The target was a Bromo domain-containing protein.

Target sequence: MYSSYEYSYPHSKEQQPIDPEQLFMTLKNILQQVKSHAAAWPFQKPVDKCEAPDYYDHIKFPMDLKSMQDRLKNRYYVHKRIFTADMTRIFSNCRAYNDPDTEYYKCANTLEKFLHQKLKEFKLLD

Starting binder: EEEIDTEGFTPEEAEEKLESHLQWLKRRKKNLRAYYRKERREIRREGSSDRRQELRELDREYRLKKRNNRRMRRIVRRALRKLRQ

Structure prediction before any mutation:
């Protein structure tokens, strides 16, 4: 997937790698805002078997906001696509397991729109 | 001292989300109690030599989840009161 390319115009964001510390602080900010959002409550922690005993029979690659926070602290997110892939997995798992008319499904759609707005605001959208 | 961000919602949408969260927390409180009661019975029925340790770990787990649920219900109720002012 990766390929290096060069432009003759040095002021483009495609020609300047994002400072690793700047990326970390930006993703920390976005994750903090996502975790604080009113629609984020279903995704704060790993799904508890108490609430969904069969969840892990259906969802093989779980993800949640606490696991993402731990990954952030460990500097796992060295590229924006790794971060957005984990977020997408949270929402796609939710929509795969839950019926469209559930509050869980609606929260996933709402929070994904909010995330998209934040990625655009911080110029992390492709 | 966490706070829930309702930015981007109308007051009506924010209230709906917060009420939905609160009702879920109330149901979870009951589900947690029932789940851990059942798990305790199973550990006692099996009667393994590790039974005492397993019960201590289970009770610790239950207490942590119960405390977190109470904390979250307090946070959501506060957000609802603030929204309704």
């Amino acid at each position: 997937m990766y390929s290096s390319y060069e432009y003759s115009y040095p002021h483009s964001k495609e020609q300047q790698p994002i400072d690793p510390e700047q990326l970390f602080m930006t993703l920390k900010n976005i994750l903090q805002q996502v975790k604080s959002h009113a629609a984020a409550w279903p995704f704060q922690k790993p799904v508890d078997k108490c609430e969904a005993p069969d969840y892990y029979d259906h969802i093989k690659f779980p993800m949640d906001l606490k696991s993402m926070q731990d990954r952030l602290k460990n500097r796992y997110y060295v590229h924006k696509r790794i971060f957005t892939a984990d977020m997408t997995r949270i929402f796609s798992n939710c929509r795969a397991y839950n019926d469209p008319d559930t509050e869980y499904y609606k929260c996933a759609n709402t929070l994904e729109k909010f995330l998209h707005q934040k990625l655009k605001e911080f110029k992390l959208l492709d | 001292e966490e706070e829930i961000d309702t930015e981007g919602f109308t007051p009506e949408e924010a209230e709906e989300k917060l009420e939905s969260h609160l009702q879920w927390l109330k149901r979870r409180k009951k589900n947690l109690r029932a789940y851990y009661r059942k798990e305790r019975r199973e550990i006692r029925r099996e009667g393994s030599s590790d039974r005492r340790q397993e019960l201590r770990e289970l009770d610790r787990e239950y207490r942590l989840k119960k405390r977190n649920n109470r904390r979250m219900r307090r946070i959501v109720r506060r957000a609802l009161r603030k929204l309704r002012q």

All structures and effects described here were computed rather than measured, with each outcome based on how a predicted interface was rated.

The first variant, I4L, made the modelled interaction much weaker. In the binder's N-terminal loop, I4 had rested against target A38, whereas leucine found no lasting contact. The two side chains are equal in size, so the branching of isoleucine probably mattered, either for the fit or for the shape of the loop.

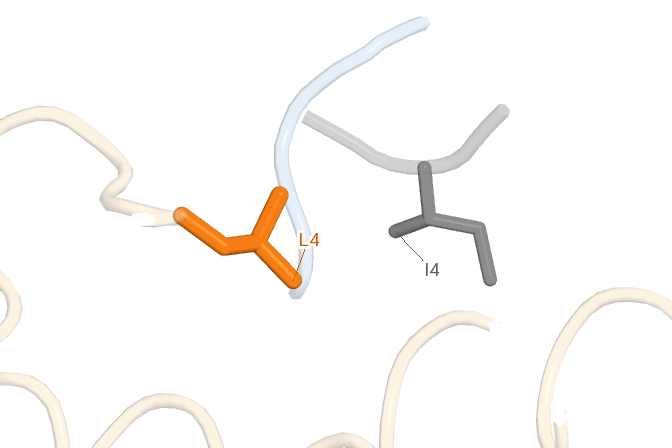
I4L, with the old binder laid onto the new pose, the old side chain gray and the new one orange; target residues, blue in close-ups, are too distant to appear here. These views use one predicted model apiece and draw its polar contacts as dashes; the discussion ignores those that don't recur across predictions.

E3D/I4V/D5L/R28M was computed to be strongly unfavorable. In the parent's loop, E3 grazed target S36, I4 met target A38, and D5 made backbone hydrogen bonds to both. On helix 1, binder R28 formed salt bridges with target D48 and E51. Methionine cannot pair with those acids, which may have contributed, but the variant could not be placed reliably and no single replacement could be blamed.

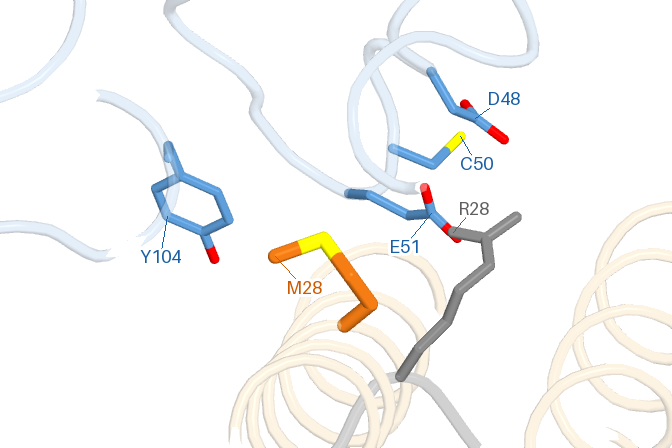
R28M beside target D48, C50, E51 and Y104.

With H21Y, computed binding went down sharply. Histidine and tyrosine at this helix 1 position both lay against target W41, so the contacts did not explain the loss. The larger ring may have been harder to accommodate.

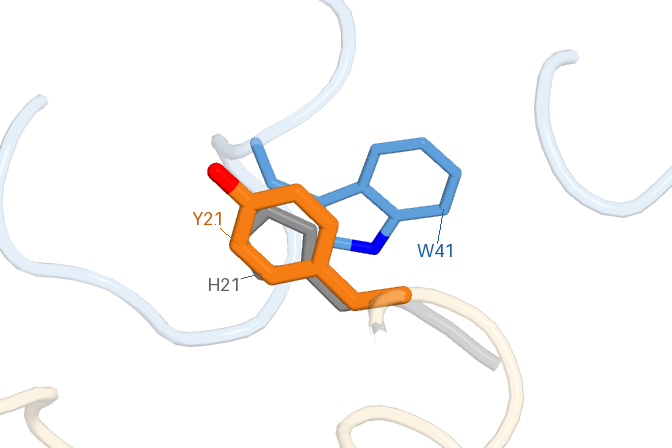
H21Y next to target W41.

W24A also left the modelled interaction far weaker. The binder's tryptophan had reached from helix 1 to target W41, E51 and Y104, and had hydrogen-bonded to Y104. Alanine retained only the contact with W41, suggesting that this largely aromatic patch needed a broad side chain to span it.

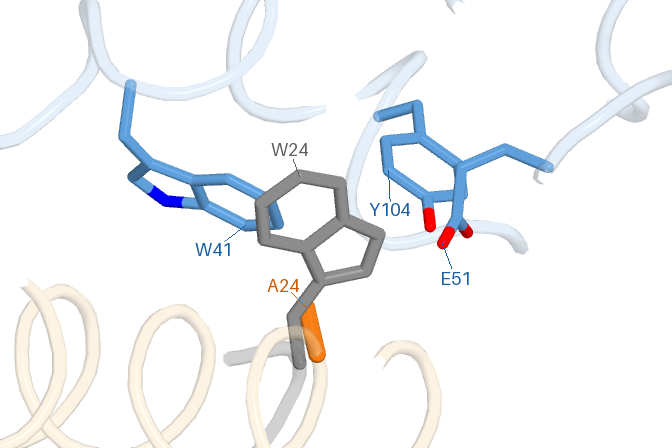
W24A with target W41, E51 and Y104.

For F9N/K17F/S20Y/W24Y, computed binding fell steeply. The parent's loop residue F9 had leaned on target H37, A38 and T110. Along its first helix, K17 formed a salt bridge with target E103, S20 touched the same glutamate, and W24 covered the aromatic patch. The variant had no dependable docking arrangement, and the effects of its replacements could not be separated.

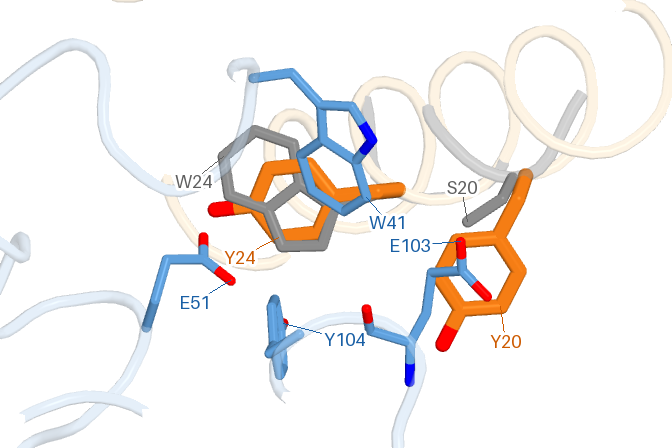
W24Y and S20Y, with the variant laid onto the earlier design's pose, near target W41, E51, E103 and Y104.

The combination I4L/E7R/F9W/Y35V was predicted to be highly unfavorable. It altered the binder loop that faced target H37, A38 and T110, and shortened the helix 1 residue that met target C50. Where the binder now sat was uncertain. I4L had been costly alone and could have accounted for much of the result, though that did not clear the other replacements.

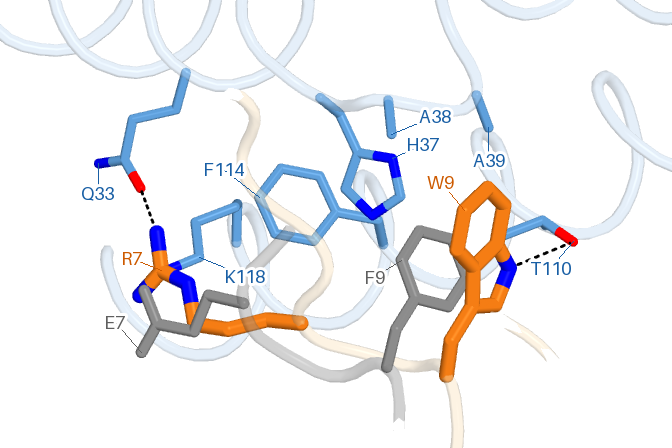
F9W and E7R among target Q33, H37, A38, A39, T110, F114 and K118.

Y35F left computed binding essentially unchanged. Phenylalanine sat against target C50 as tyrosine had, so the hydroxyl appeared dispensable. Elsewhere, binder R28 lost its packing against target D48 without an evident net cost. The starting design remained the parent.

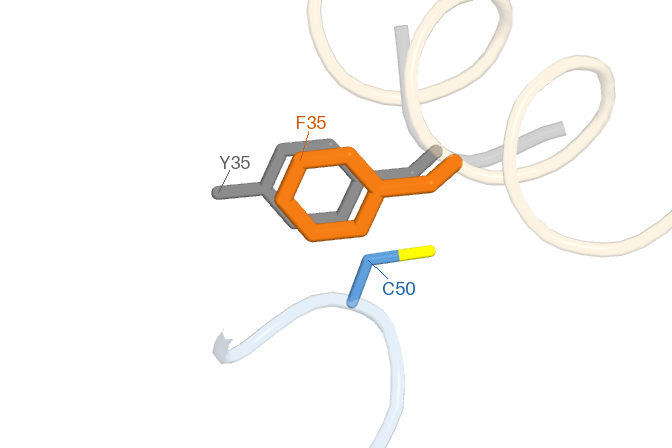
Y35F beside target C50.

F9V made the modelled interaction stronger. Where phenylalanine had pressed against target H37, A38 and T110, valine only brushed H37 and T110. Binder K17 gained contact with target A39, while binder W24 lost its hydrogen bond to target Y104 and binder L32 lost contact with target C50. These changes did not obviously add up to a gain, although a smaller loop residue may have let the nearby helix settle differently. F9V was carried forward in the new parent.

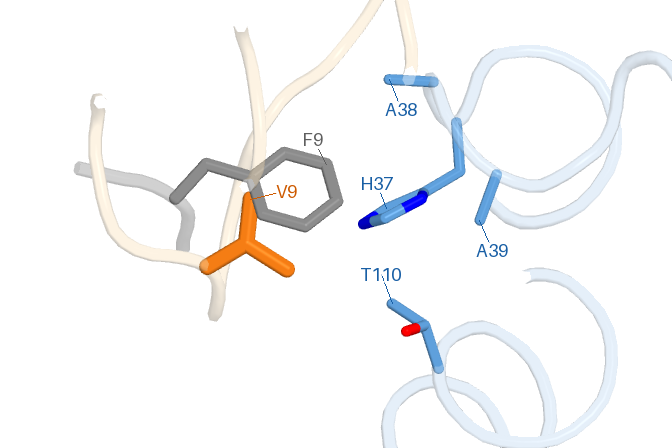
F9V with target H37, A38, A39 and T110.

On that background, E3Q/D5S/E13T/K17F raised computed binding and became the parent. Binder Q3 still only grazed target S36, S5 kept the backbone hydrogen bonds to target S36 and A38 while losing the packing on S36, and position 13 had no persistent contact before or after.

The conspicuous change was at binder position 17. Lysine had been lying against target A38, A39, C107 and T110. Phenylalanine kept these, added target E103 and K106, and made a backbone hydrogen bond to target W41. A flat, nonpolar ring plausibly suited this surface of small residues and the carbon portions of longer ones. Still, K17F was not tested alone, and it had also appeared in an earlier combination that fared badly.

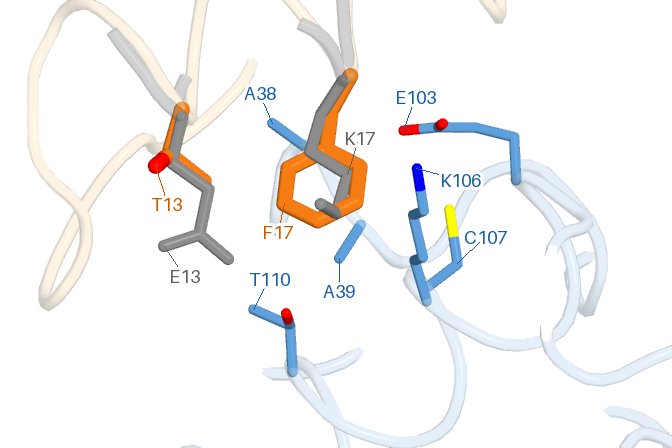
K17F and E13T with target A38, A39, E103, K106, C107 and T110.

Computed binding went down with E7N. In the current parent, this loop glutamate made a backbone hydrogen bond to target H37, lay against F114 and formed a salt bridge with K118. Asparagine stayed against target F114 and hydrogen-bonded to Q33, but gave up the links to H37 and K118. Binder W24 regained its hydrogen bond to target Y104, and binder F17 lost contact with target E103. The missing charge pair was a likely contributor to the decline.

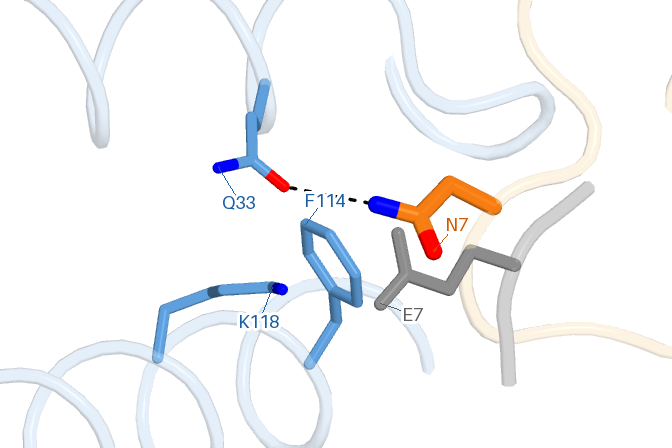
E7N near target Q33, F114 and K118.

E16N made no appreciable difference to the modelled interaction and was not kept. Binder E16, on helix 1, had sat close to the like charge of target E103, which the neutral asparagine merely skimmed. Binder F17 also lost its contact with that glutamate, so either the repulsion was mild or its relief was offset.

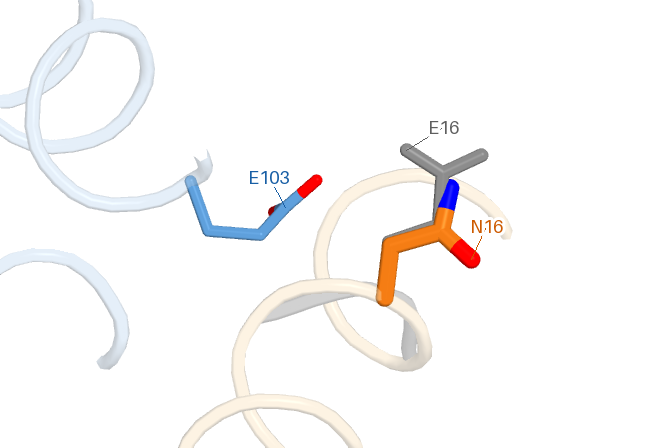
E16N beside target E103.

Q3F/S20D/R28N/N31D weakened the modelled interaction greatly. The binder's new F3 settled against target S36, but D20 put a carboxylate beside target E103, which binder F17 no longer touched. Farther along helix 1, R28N removed the salt bridges to target D48 and E51, and N31D removed the hydrogen bond to E51. Making the helix more negative opposite these acids was probably a poor match, although no replacement was isolated.

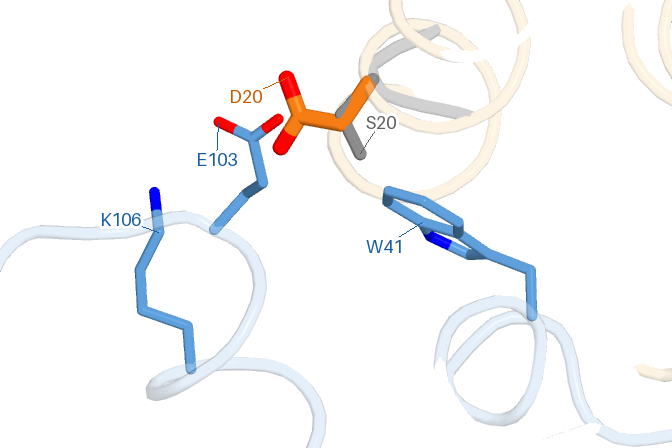
S20D with target W41, E103 and K106.

S5F/H21R/R28Q/Y35E was computed to be very unfavorable. In the parent, these positions supplied the backbone pairing with target S36 and A38, the contact with W41, the salt bridges to D48 and E51, and the contact with C50. No trustworthy placement emerged for the variant, perhaps because so much of the interface was altered at once.

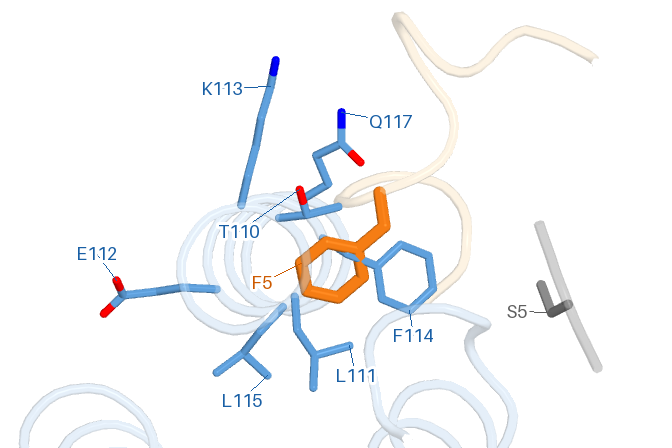
S5F, with the variant laid onto the earlier design's pose, near target residues including T110, K113, F114 and Q117.

A large drop in computed binding followed E7P/E16L/N31S/L32F. The parent's E7 had engaged target H37, F114 and K118, its E16 lay near target E103, and its N31 and L32 met target E51 and C50, respectively. Proline both removes the charge at position 7 and restricts the backbone, which could have disturbed the loop. With no reliable model of the complex, that remained a guess.

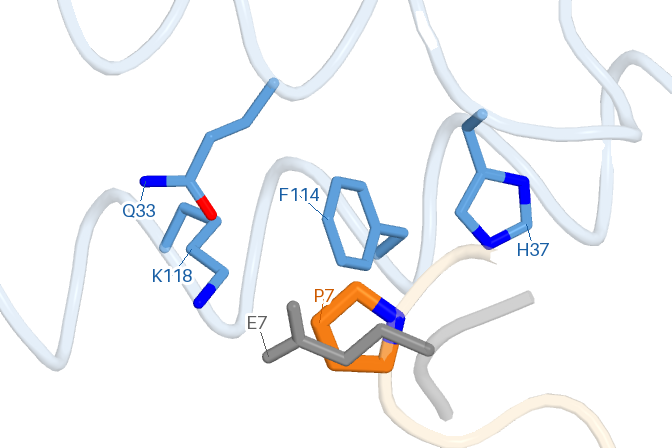
E7P, with the variant laid onto the earlier design's pose, near target Q33, H37, F114 and K118.

With L18Q, the modelled interaction became much weaker. This helix 1 leucine had only glancing contact with target A38, and glutamine had none that persisted, too small a difference to explain the result. Leucine may instead have supported the binder's own structure, for example by holding the loop against the helix.

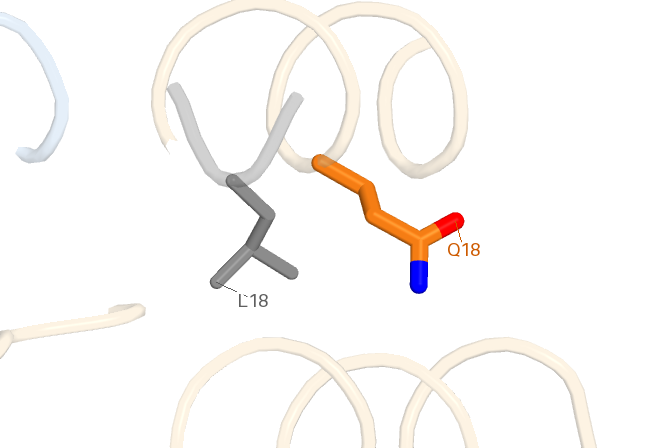
L18Q, with the old binder laid onto the new pose and no target residue near enough to draw.

F17W sent computed binding far down. Tryptophan stayed against target K106, C107 and T110 but lost A38, A39, E103 and the backbone hydrogen bond to W41. Binder S20 traded its packing on target E103 for a hydrogen bond, and binder E16 no longer sat close to that acid. Binder S5 gained packing on target S36, and binder W24 a hydrogen bond to target Y104. None of this compensated, and the indole was probably too bulky to sit where the phenyl ring had.

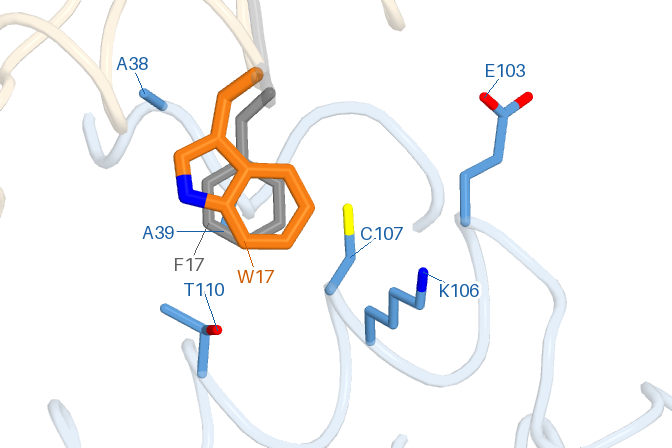
F17W among target A38, A39, E103, K106, C107 and T110.

The best design overall carried E3Q/D5S/F9V/E13T/K17F. Its computed binding was stronger than that of the start, and its interface was predicted with confidence.

Final binder: EEQISTEGVTPETAEEFLESHLQWLKRRKKNLRAYYRKERREIRREGSSDRRQELRELDREYRLKKRNNRRMRRIVRRALRKLRQ

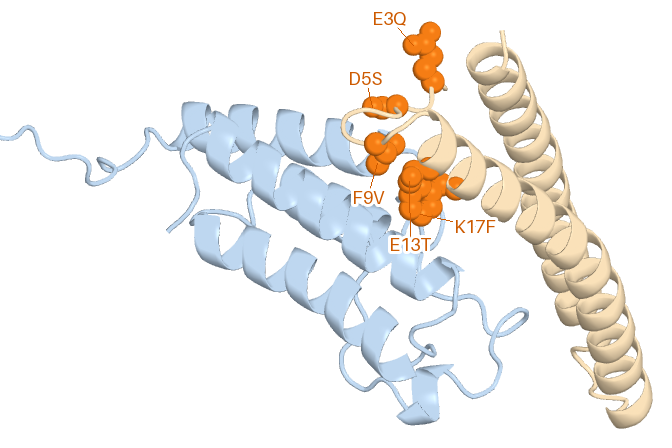
The whole final complex, with the target pale blue, the binder pale orange and side chains that differ from the start as orange spheres.

Taken together, the predictions favored a binder that met this target with a loop and one face of a helix. In the binder's loop, they favored isoleucine at position 4 against target A38, valine over phenylalanine at 9, and glutamate at 7 within reach of target K118. Position 5 paired through its backbone with target S36 and A38, as either aspartate or serine.

On helix 1, the preferred design placed rings of particular sizes: F17 across the target surface around A38, A39, C107 and T110, H21 against target W41, and W24 spanning target W41 and Y104. Binder L18 was favored over glutamine despite its slight contact. The target's acidic D48 and E51 were met by binder R28 and N31, with K65 from helix 2, although the case for these rested on contacts and, for R28 and N31, on combined replacements. At binder position 35, either tyrosine or phenylalanine served against target C50.

The predictions argued against enlarging the binder's rings at 17 or 21, cutting back W24, changing the branching of I4, making position 18 polar or neutralizing E7. More tentatively, they also disfavored removing R28 or adding acidic side chains opposite target E51 and E103.